# Nanobody design against a transcriptional regulator

Target, a transcriptional regulator or one domain of it: METTREKLIRATFDEVFSHGYQGASLADILAKAGVHKGSMYHFFANKKEMALAAIEETILKKNLEKYSYVETYTSGLLEAFYTQLKDTSVRDFKRGCPIANVVQEMSNIDEEFNTLMKSIYGAFRANIKAIFDKAIEVGEMKPCDTTKLALFTTSTIEGAILAAKASGNAQDYSDVIEELIAHIEGKR

Starting nanobody (VHH): QLQLVESGGGLVQPGGSLRLSCEASGFTVRDYYMYWYRQAPGKQRELVAFITLYDGKLYADSVKGRFTISRDNAKNTVYLQMNSLRPEDTAIYYCAKLDIEGSSVEYYWGKGTPVTVSS

Here is the predicted structure of the unmutated complex.
Amino acid sequence: METTREKLIRATFDEVFSHGYQGASLADILAKAGVHKGSMYHFFANKKEMALAAIEETILKKNLEKYSYVETYTSGLLEAFYTQLKDTSVRDFKRGCPIANVVQEMSNIDEEFNTLMKSIYGAFRANIKAIFDKAIEVGEMKPCDTTKLALFTTSTIEGAILAAKASGNAQDYSDVIEELIAHIEGKR
Amino acid sequence: QLQLVESGGGLVQPGGSLRLSCEASGFTVRDYYMYWYRQAPGKQRELVAFITLYDGKLYADSVKGRFTISRDNAKNTVYLQMNSLRPEDTAIYYCAKLDIEGSSVEYYWGKGTPVTVSS
């Protein structure tokens, strides 16, 4: 059973992902959550606090689930990563990337969003860097600047999602990912 | 100077409780993701818990319902309350900060505090 707080987080994230923070009205969020405004104030003082929490919790929970295999790696780490990258069934290209969307909308105009999105993007890069660092440790990759490779990789993934969003063609994402994989394979 | 100092580890019987502390200096814990990891002998270091900027608290499945992460911003300290301890919780526990300064993205690790759970 989903709690009231969980309903608010889910509805808020979905509205922000669909319409942006500024386009996501409190009324629409509450209606989607099936929650009265009075009940919301028990958990969050205002829309901004609710949105910051919703963005953070939803993205970080997904990242934890997505990258947990790095901690338990036994073999085939890069192959597991490539399989994950190629899986388009879990992506909503019409809405794009929730991280990039919020960064583009809010990071230059609000200090709390700036701070949050810096931390979220940093966590994303750190997870990707950890994959490459482990790959080097176990001999799947030659030593290289994994900080730069992680930055390149995350930027390329975001660009691939944006390209598919702009064109309406999921194949644009897949084509870019093929080139990314070829680049990483060149580090082996 | 950036520093993370863990304390509160020790020997405890199964079913017992410990509270770990991680005192930070050189930065404000409120502004960063703060983590507890652990490493048992012969095993990989594994995530235990982390606390987010907006008070999200995330836990490994193995510790859910038994461990609680928290922070005290006035003391610049992060805590891990460990209840219903089991022998498999025996490990060195590390506090960590995600460092995102400039173009570098790395975890900064404390030195660790040992926890032993045995009869």

The site lay on the target's helices. The binder's CDR1 and CDR2 met the acidic target residue E56 and its nonpolar neighbors, while CDR3 lay along the target's G122, A123, R125 and A126. Numbering is sequential along each chain and follows no antibody scheme. All structures and effects on binding were computed, not measured.

## CDR3 and the residues around target E56

The first trial, L98D/S103D, replaced a leucine resting on target A123 and a serine whose backbone hydrogen-bonded to target R125. The calculation strongly disfavored it against the starting design. No reliable pose emerged, perhaps partly because aspartate suits a small nonpolar patch poorly.

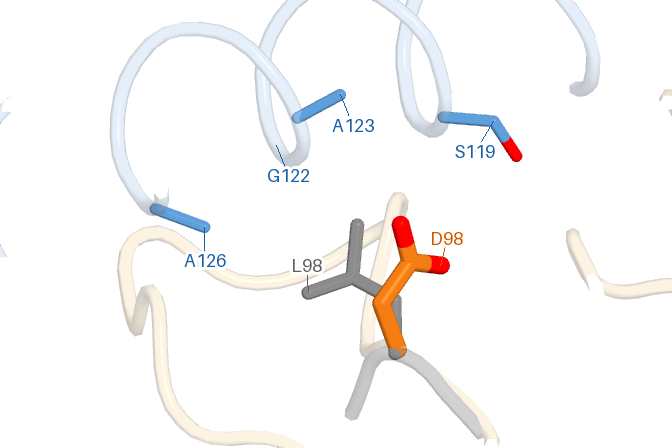
L98D laid onto the earlier pose, with the old side chain gray, the new one orange, and target S119, G122, A123 and A126 blue. The close-ups each come from a single predicted structure, whose polar contacts are dashed; some don't hold up in repeat predictions, and the text doesn't count them.

L53Y/L98F/I100E changed a residue whose backbone bonded to target E56 and two that touched target A123 and G122. It was a far poorer predicted binder. The complex could not be modelled with confidence, so the effects of added bulk and charge remained unclear.

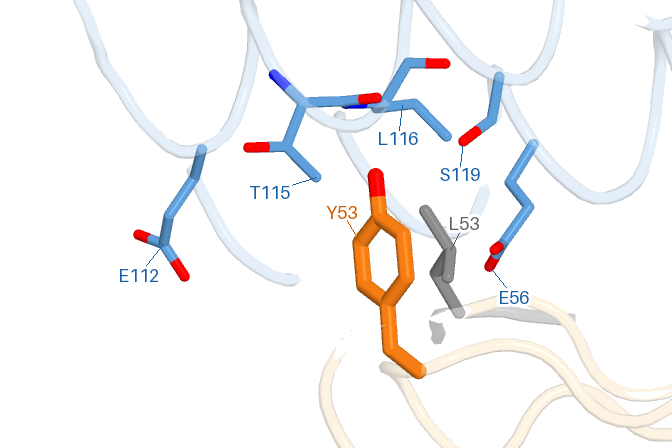
L53Y near target E56, T115 and L116.

Y33Q/I100N/E106K replaced a tyrosine that hydrogen-bonded to target E56 and touched L60 and S119, the isoleucine on target G122, and a glutamate without a steady partner. Predicted binding was essentially unchanged, and the starting design stayed. Binder Q33 bonded to target E56 and S119 and still touched L60, while binder N100 bonded to the backbone of target K118. New hydrogen bonds may have offset lost packing.

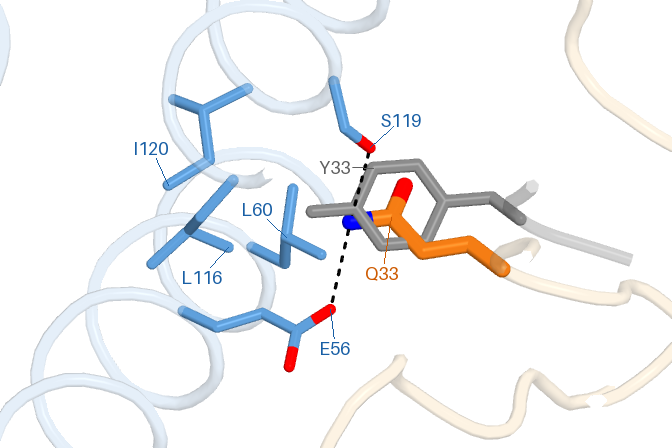
Y33Q beside target E56, L60 and S119.

Y54N/V105L altered a tyrosine lying against target L52, A53, E56 and L116, and a valine against target G122, R125 and A126. The pair was predicted to diminish binding. Binder N54 added a hydrogen bond to target E56 but lost A53 and L116, and the new leucine kept only target R125. The extra bond apparently did not repay the lost nonpolar contact.

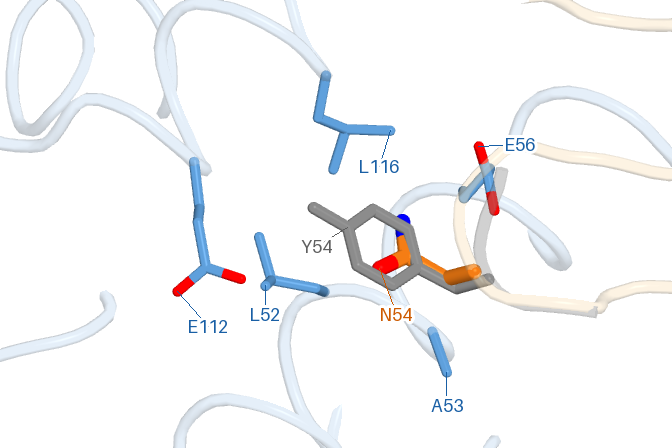
Y54N among target L52, A53, E56 and L116.

L98D alone removed the leucine on target A123. It came out behind in the prediction. The aspartate found no lasting partner and the binder shifted, suggesting that the leucine helped seat CDR3 on the helix.

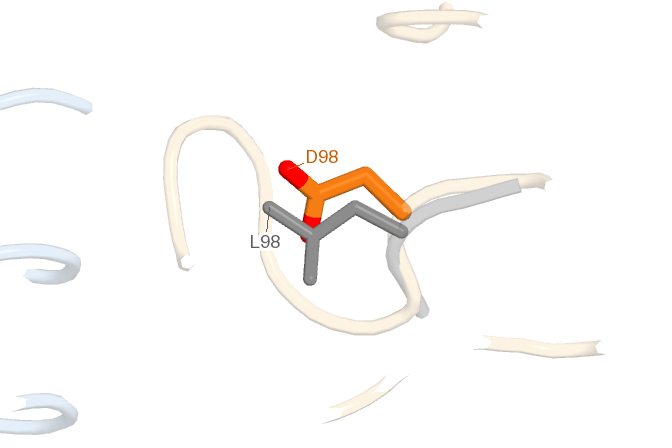
L98D, with the old binder laid onto the new pose and no target residue close enough to draw.

## CDR1 and CDR2 against the target's leucines

T52R/L53R/Y54M changed three consecutive residues that hydrogen-bonded to target E56, the latter two through their backbones. The variant was expected to be a much weaker binder, and its placement was uncertain. Although arginine can pair with glutamate, these long side chains may have disrupted a loop already fitted around it.

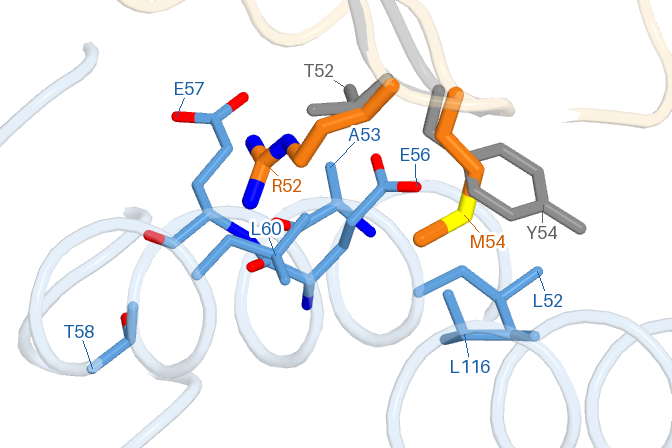
T52R and Y54M laid onto the earlier pose, near target L52, E56, E57 and L60.

Y33M/F50W replaced the tyrosine on target E56, L60 and S119 and a phenylalanine on target L60. The prediction was about level, and neither substitution was kept. Methionine preserved the packing without the hydrogen bond, tryptophan also reached target L64, and binder E106 formed a salt bridge with target K129. Gains and losses may have balanced.

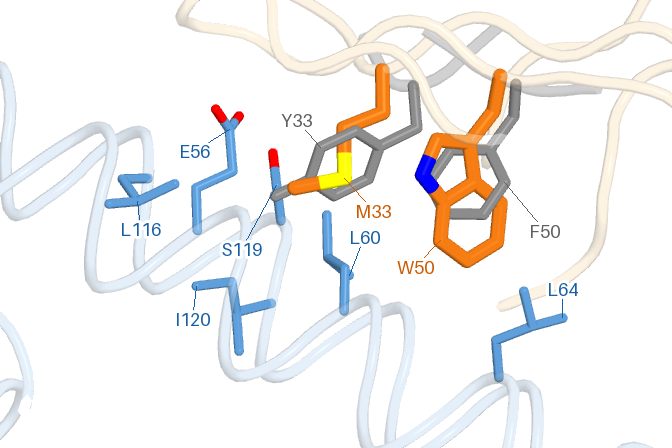
Y33M/F50W beside target E56, L60, L64 and S119.

Y54V exchanged only the tyrosine against target L52, A53, E56 and L116. It was predicted to diminish binding sharply, leaving no dependable pose. A short, branched valine probably could not span the patch that the ring had covered.

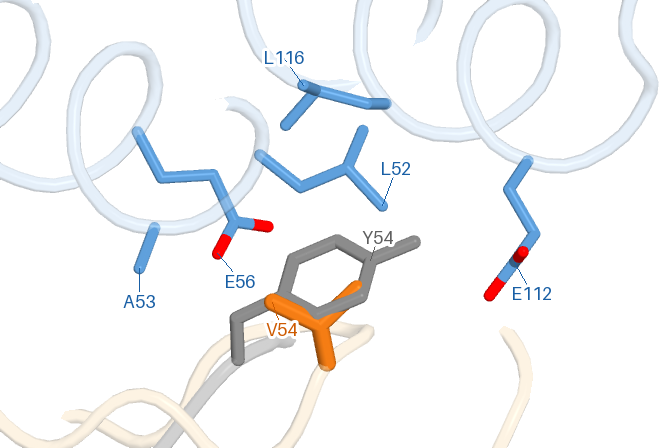
Y54V near target L52, A53, E56 and L116.

## The rim and center of the interface

E106T changed a CDR3 glutamate that had no steady target contact. The calculation favored it, making this the best design so far. The threonine also lacked a steady partner, although the backbone of binder framework residue L47 gained a hydrogen bond to target E71. Contacts at the substituted position did not explain the gain.

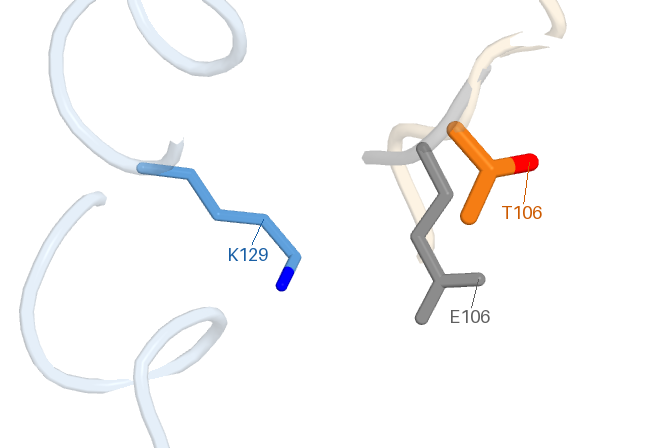
E106T near target K129.

On that background, T52H/Y59W replaced a threonine that bonded to target E56 and touched L60, and a tyrosine that grazed target L64. It fell far behind in the prediction, with no trustworthy pose. Histidine may have crowded the target glutamate, but the tryptophan could also have been responsible.

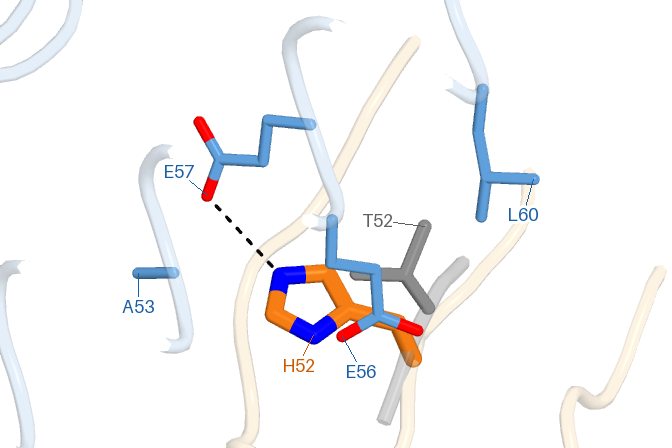
T52H beside target A53, E56, E57 and L60.

L53F/L98M/G102N altered the leucine whose backbone bonded to target E56, the leucine on target A123, and a glycine skimming target R125. The result was a poorer predicted binder than the best design so far. Phenylalanine kept the backbone bond and reached target S119, but methionine made no stable contact and the framework bond to target E71 disappeared. Those losses plausibly outweighed the gain.

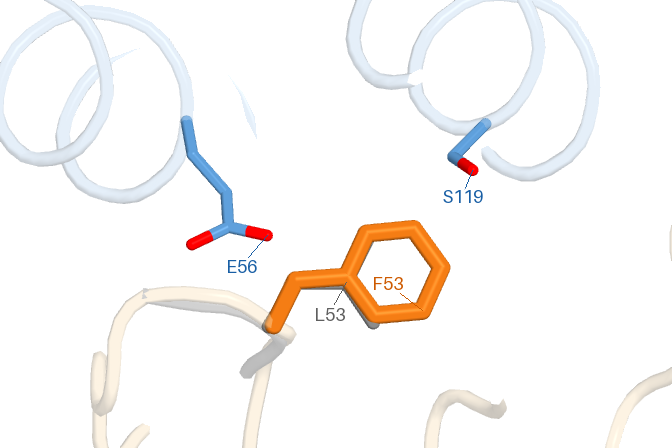
L53F with target E56 and S119.

Y33N replaced just the tyrosine touching target E56, L60 and S119. It was heavily disfavored by the calculation, and no convincing complex formed. Since glutamine and methionine had been tolerated here, albeit alongside other substitutions, asparagine may have been too short to bridge these residues.

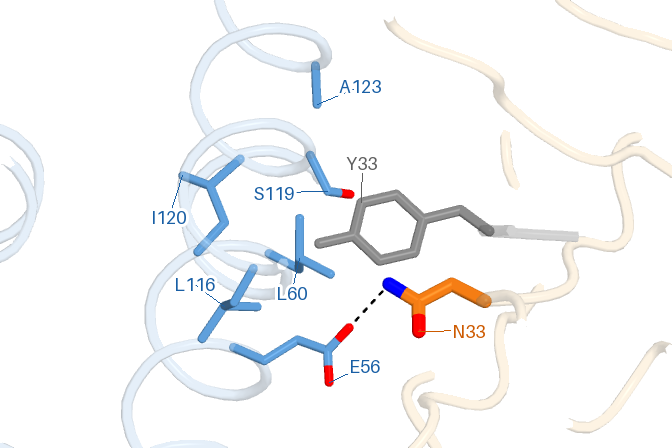
Y33N among target E56, L60, S119 and A123.

## Loop contacts along both helices

L58Y/I100V/Y107F changed a leucine on target L60 and K61, an isoleucine on target S119 and G122, and a tyrosine with no regular partner. It was predicted to boost binding, and all three joined E106T. The new tyrosine met target L64 and the valine target K118, while the phenylalanine remained unengaged. Binder D31 and L53 gained contact with target T115, the latter also with target L116, although binder Y33 and the framework lost some contacts. A better overall seating may explain the gain, which could not be assigned to one substitution.

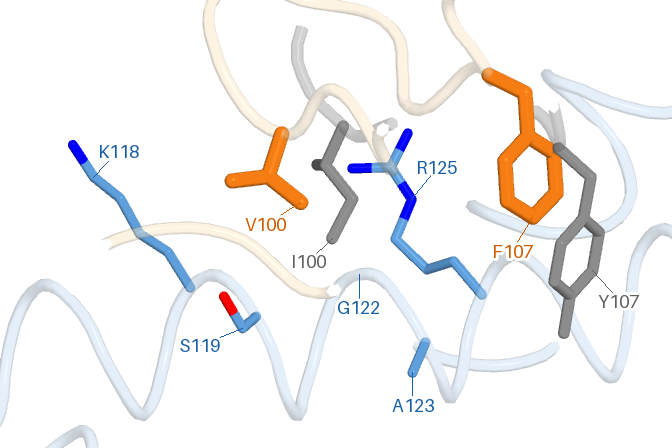
I100V and Y107F, with target K118, S119, G122 and R125.

T52S/Y54F removed a methyl from the threonine bonded to target E56 and a hydroxyl from the tyrosine on target L52, A53, E56 and L116. The variant was expected to bind far more weakly than the best design so far. With no credible pose, contacts offered no explanation, though either small group may have supported the loop's fit.

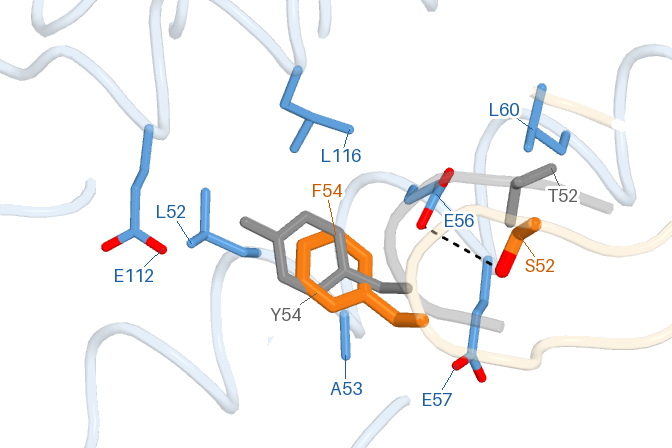
T52S/Y54F near target L52, A53, E56 and L116.

S104A/V105G replaced a serine brushing target R125 and T147 and a valine resting on target G122 and R125. The pair came out ahead in the prediction and was carried forward. Alanine lay against target R125 and bonded to it through its backbone, while glycine made only glancing contacts. Binder Y33, T52 and Y58 gained contact with target L60 as binder F50 lost it, and a salt bridge from binder E101 to target K118 disappeared. Glycine's flexibility may have let its neighbor settle against the helix.

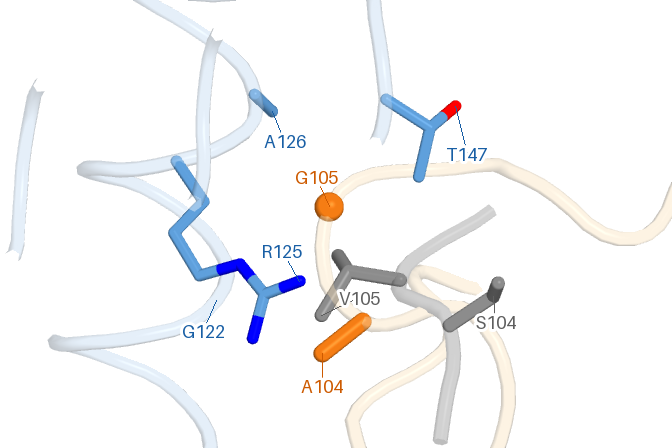
S104A/V105G beside target G122, R125, A126 and T147.

Y32S/F50M changed a tyrosine lightly touching target S119 and the phenylalanine now on target L64. It was a much poorer predicted binder than the best design so far. Methionine reached target L60 and L64, but serine had no steady partner, and binder D31 and Y58 lost target T115 and L60, respectively. Either ring may have braced its neighbors.

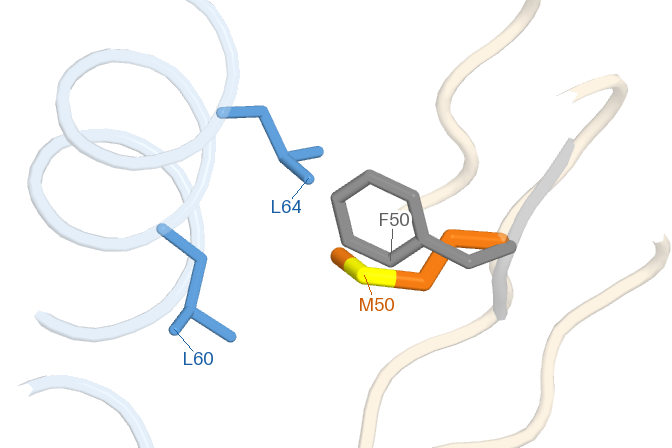
F50M near target L60 and L64, with the old binder laid onto the new pose.

Y33W/L98K replaced the tyrosine spanning target E56, L60, S119 and A123 and the leucine on target G122 and A123. The calculation disfavored it by a wide margin. The binder shifted, tryptophan retained only target E56 and L60, and lysine found no stable contact. As with aspartate, charge at binder position 98 probably fitted poorly, though the larger ring may have contributed.

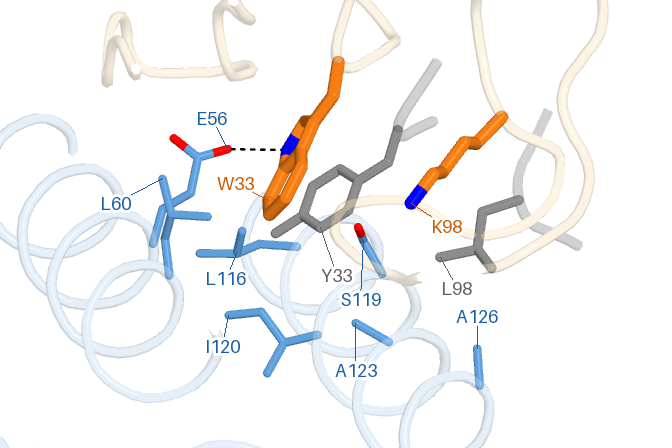
Y33W/L98K among target E56, L60, S119 and A123.

## The whole interface

The best design overall carried L58Y/I100V/S104A/V105G/E106T/Y107F. It was expected to be a far stronger binder than the start, and its interface was modelled with confidence.

Final sequence: QLQLVESGGGLVQPGGSLRLSCEASGFTVRDYYMYWYRQAPGKQRELVAFITLYDGKYYADSVKGRFTISRDNAKNTVYLQMNSLRPEDTAIYYCAKLDVEGSAGTFYWGKGTPVTVSS

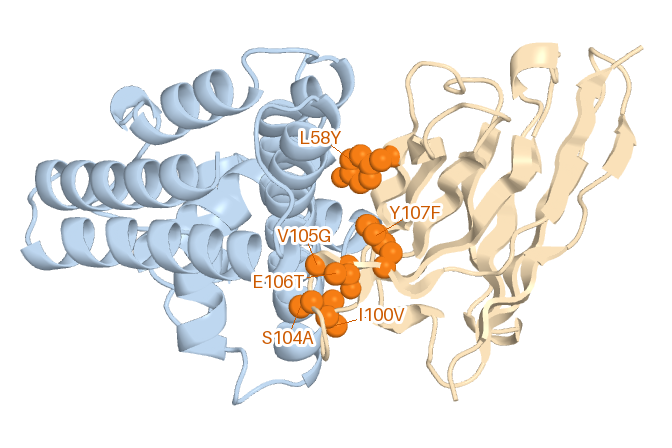
The final complex, with the target pale blue, the binder pale orange, and side chains that differ from the start as orange spheres.

The predictions favored a binder that surrounded target E56 with hydrogen bonds, from binder Y33 and T52 and the backbones of L53 and Y54, while covering the nearby target leucines. On the binder, position 33 appeared to need reach, position 52 a compact threonine, position 54 a tyrosine, and position 98 a nonpolar leucine against target G122 and A123. Binder Y58 on target L60 and L64, and the small binder residues A104 and G105 beside target R125, were favored within combinations. Threonine was preferred to glutamate at binder position 106, where it eventually touched target K129 and T147.

The predictions argued most directly against Y33N, Y54V and L98D. Combinations that altered binder T52 or L98, or removed the rings at binder positions 32 and 50 together, were also disfavored, although their individual causes remained unresolved.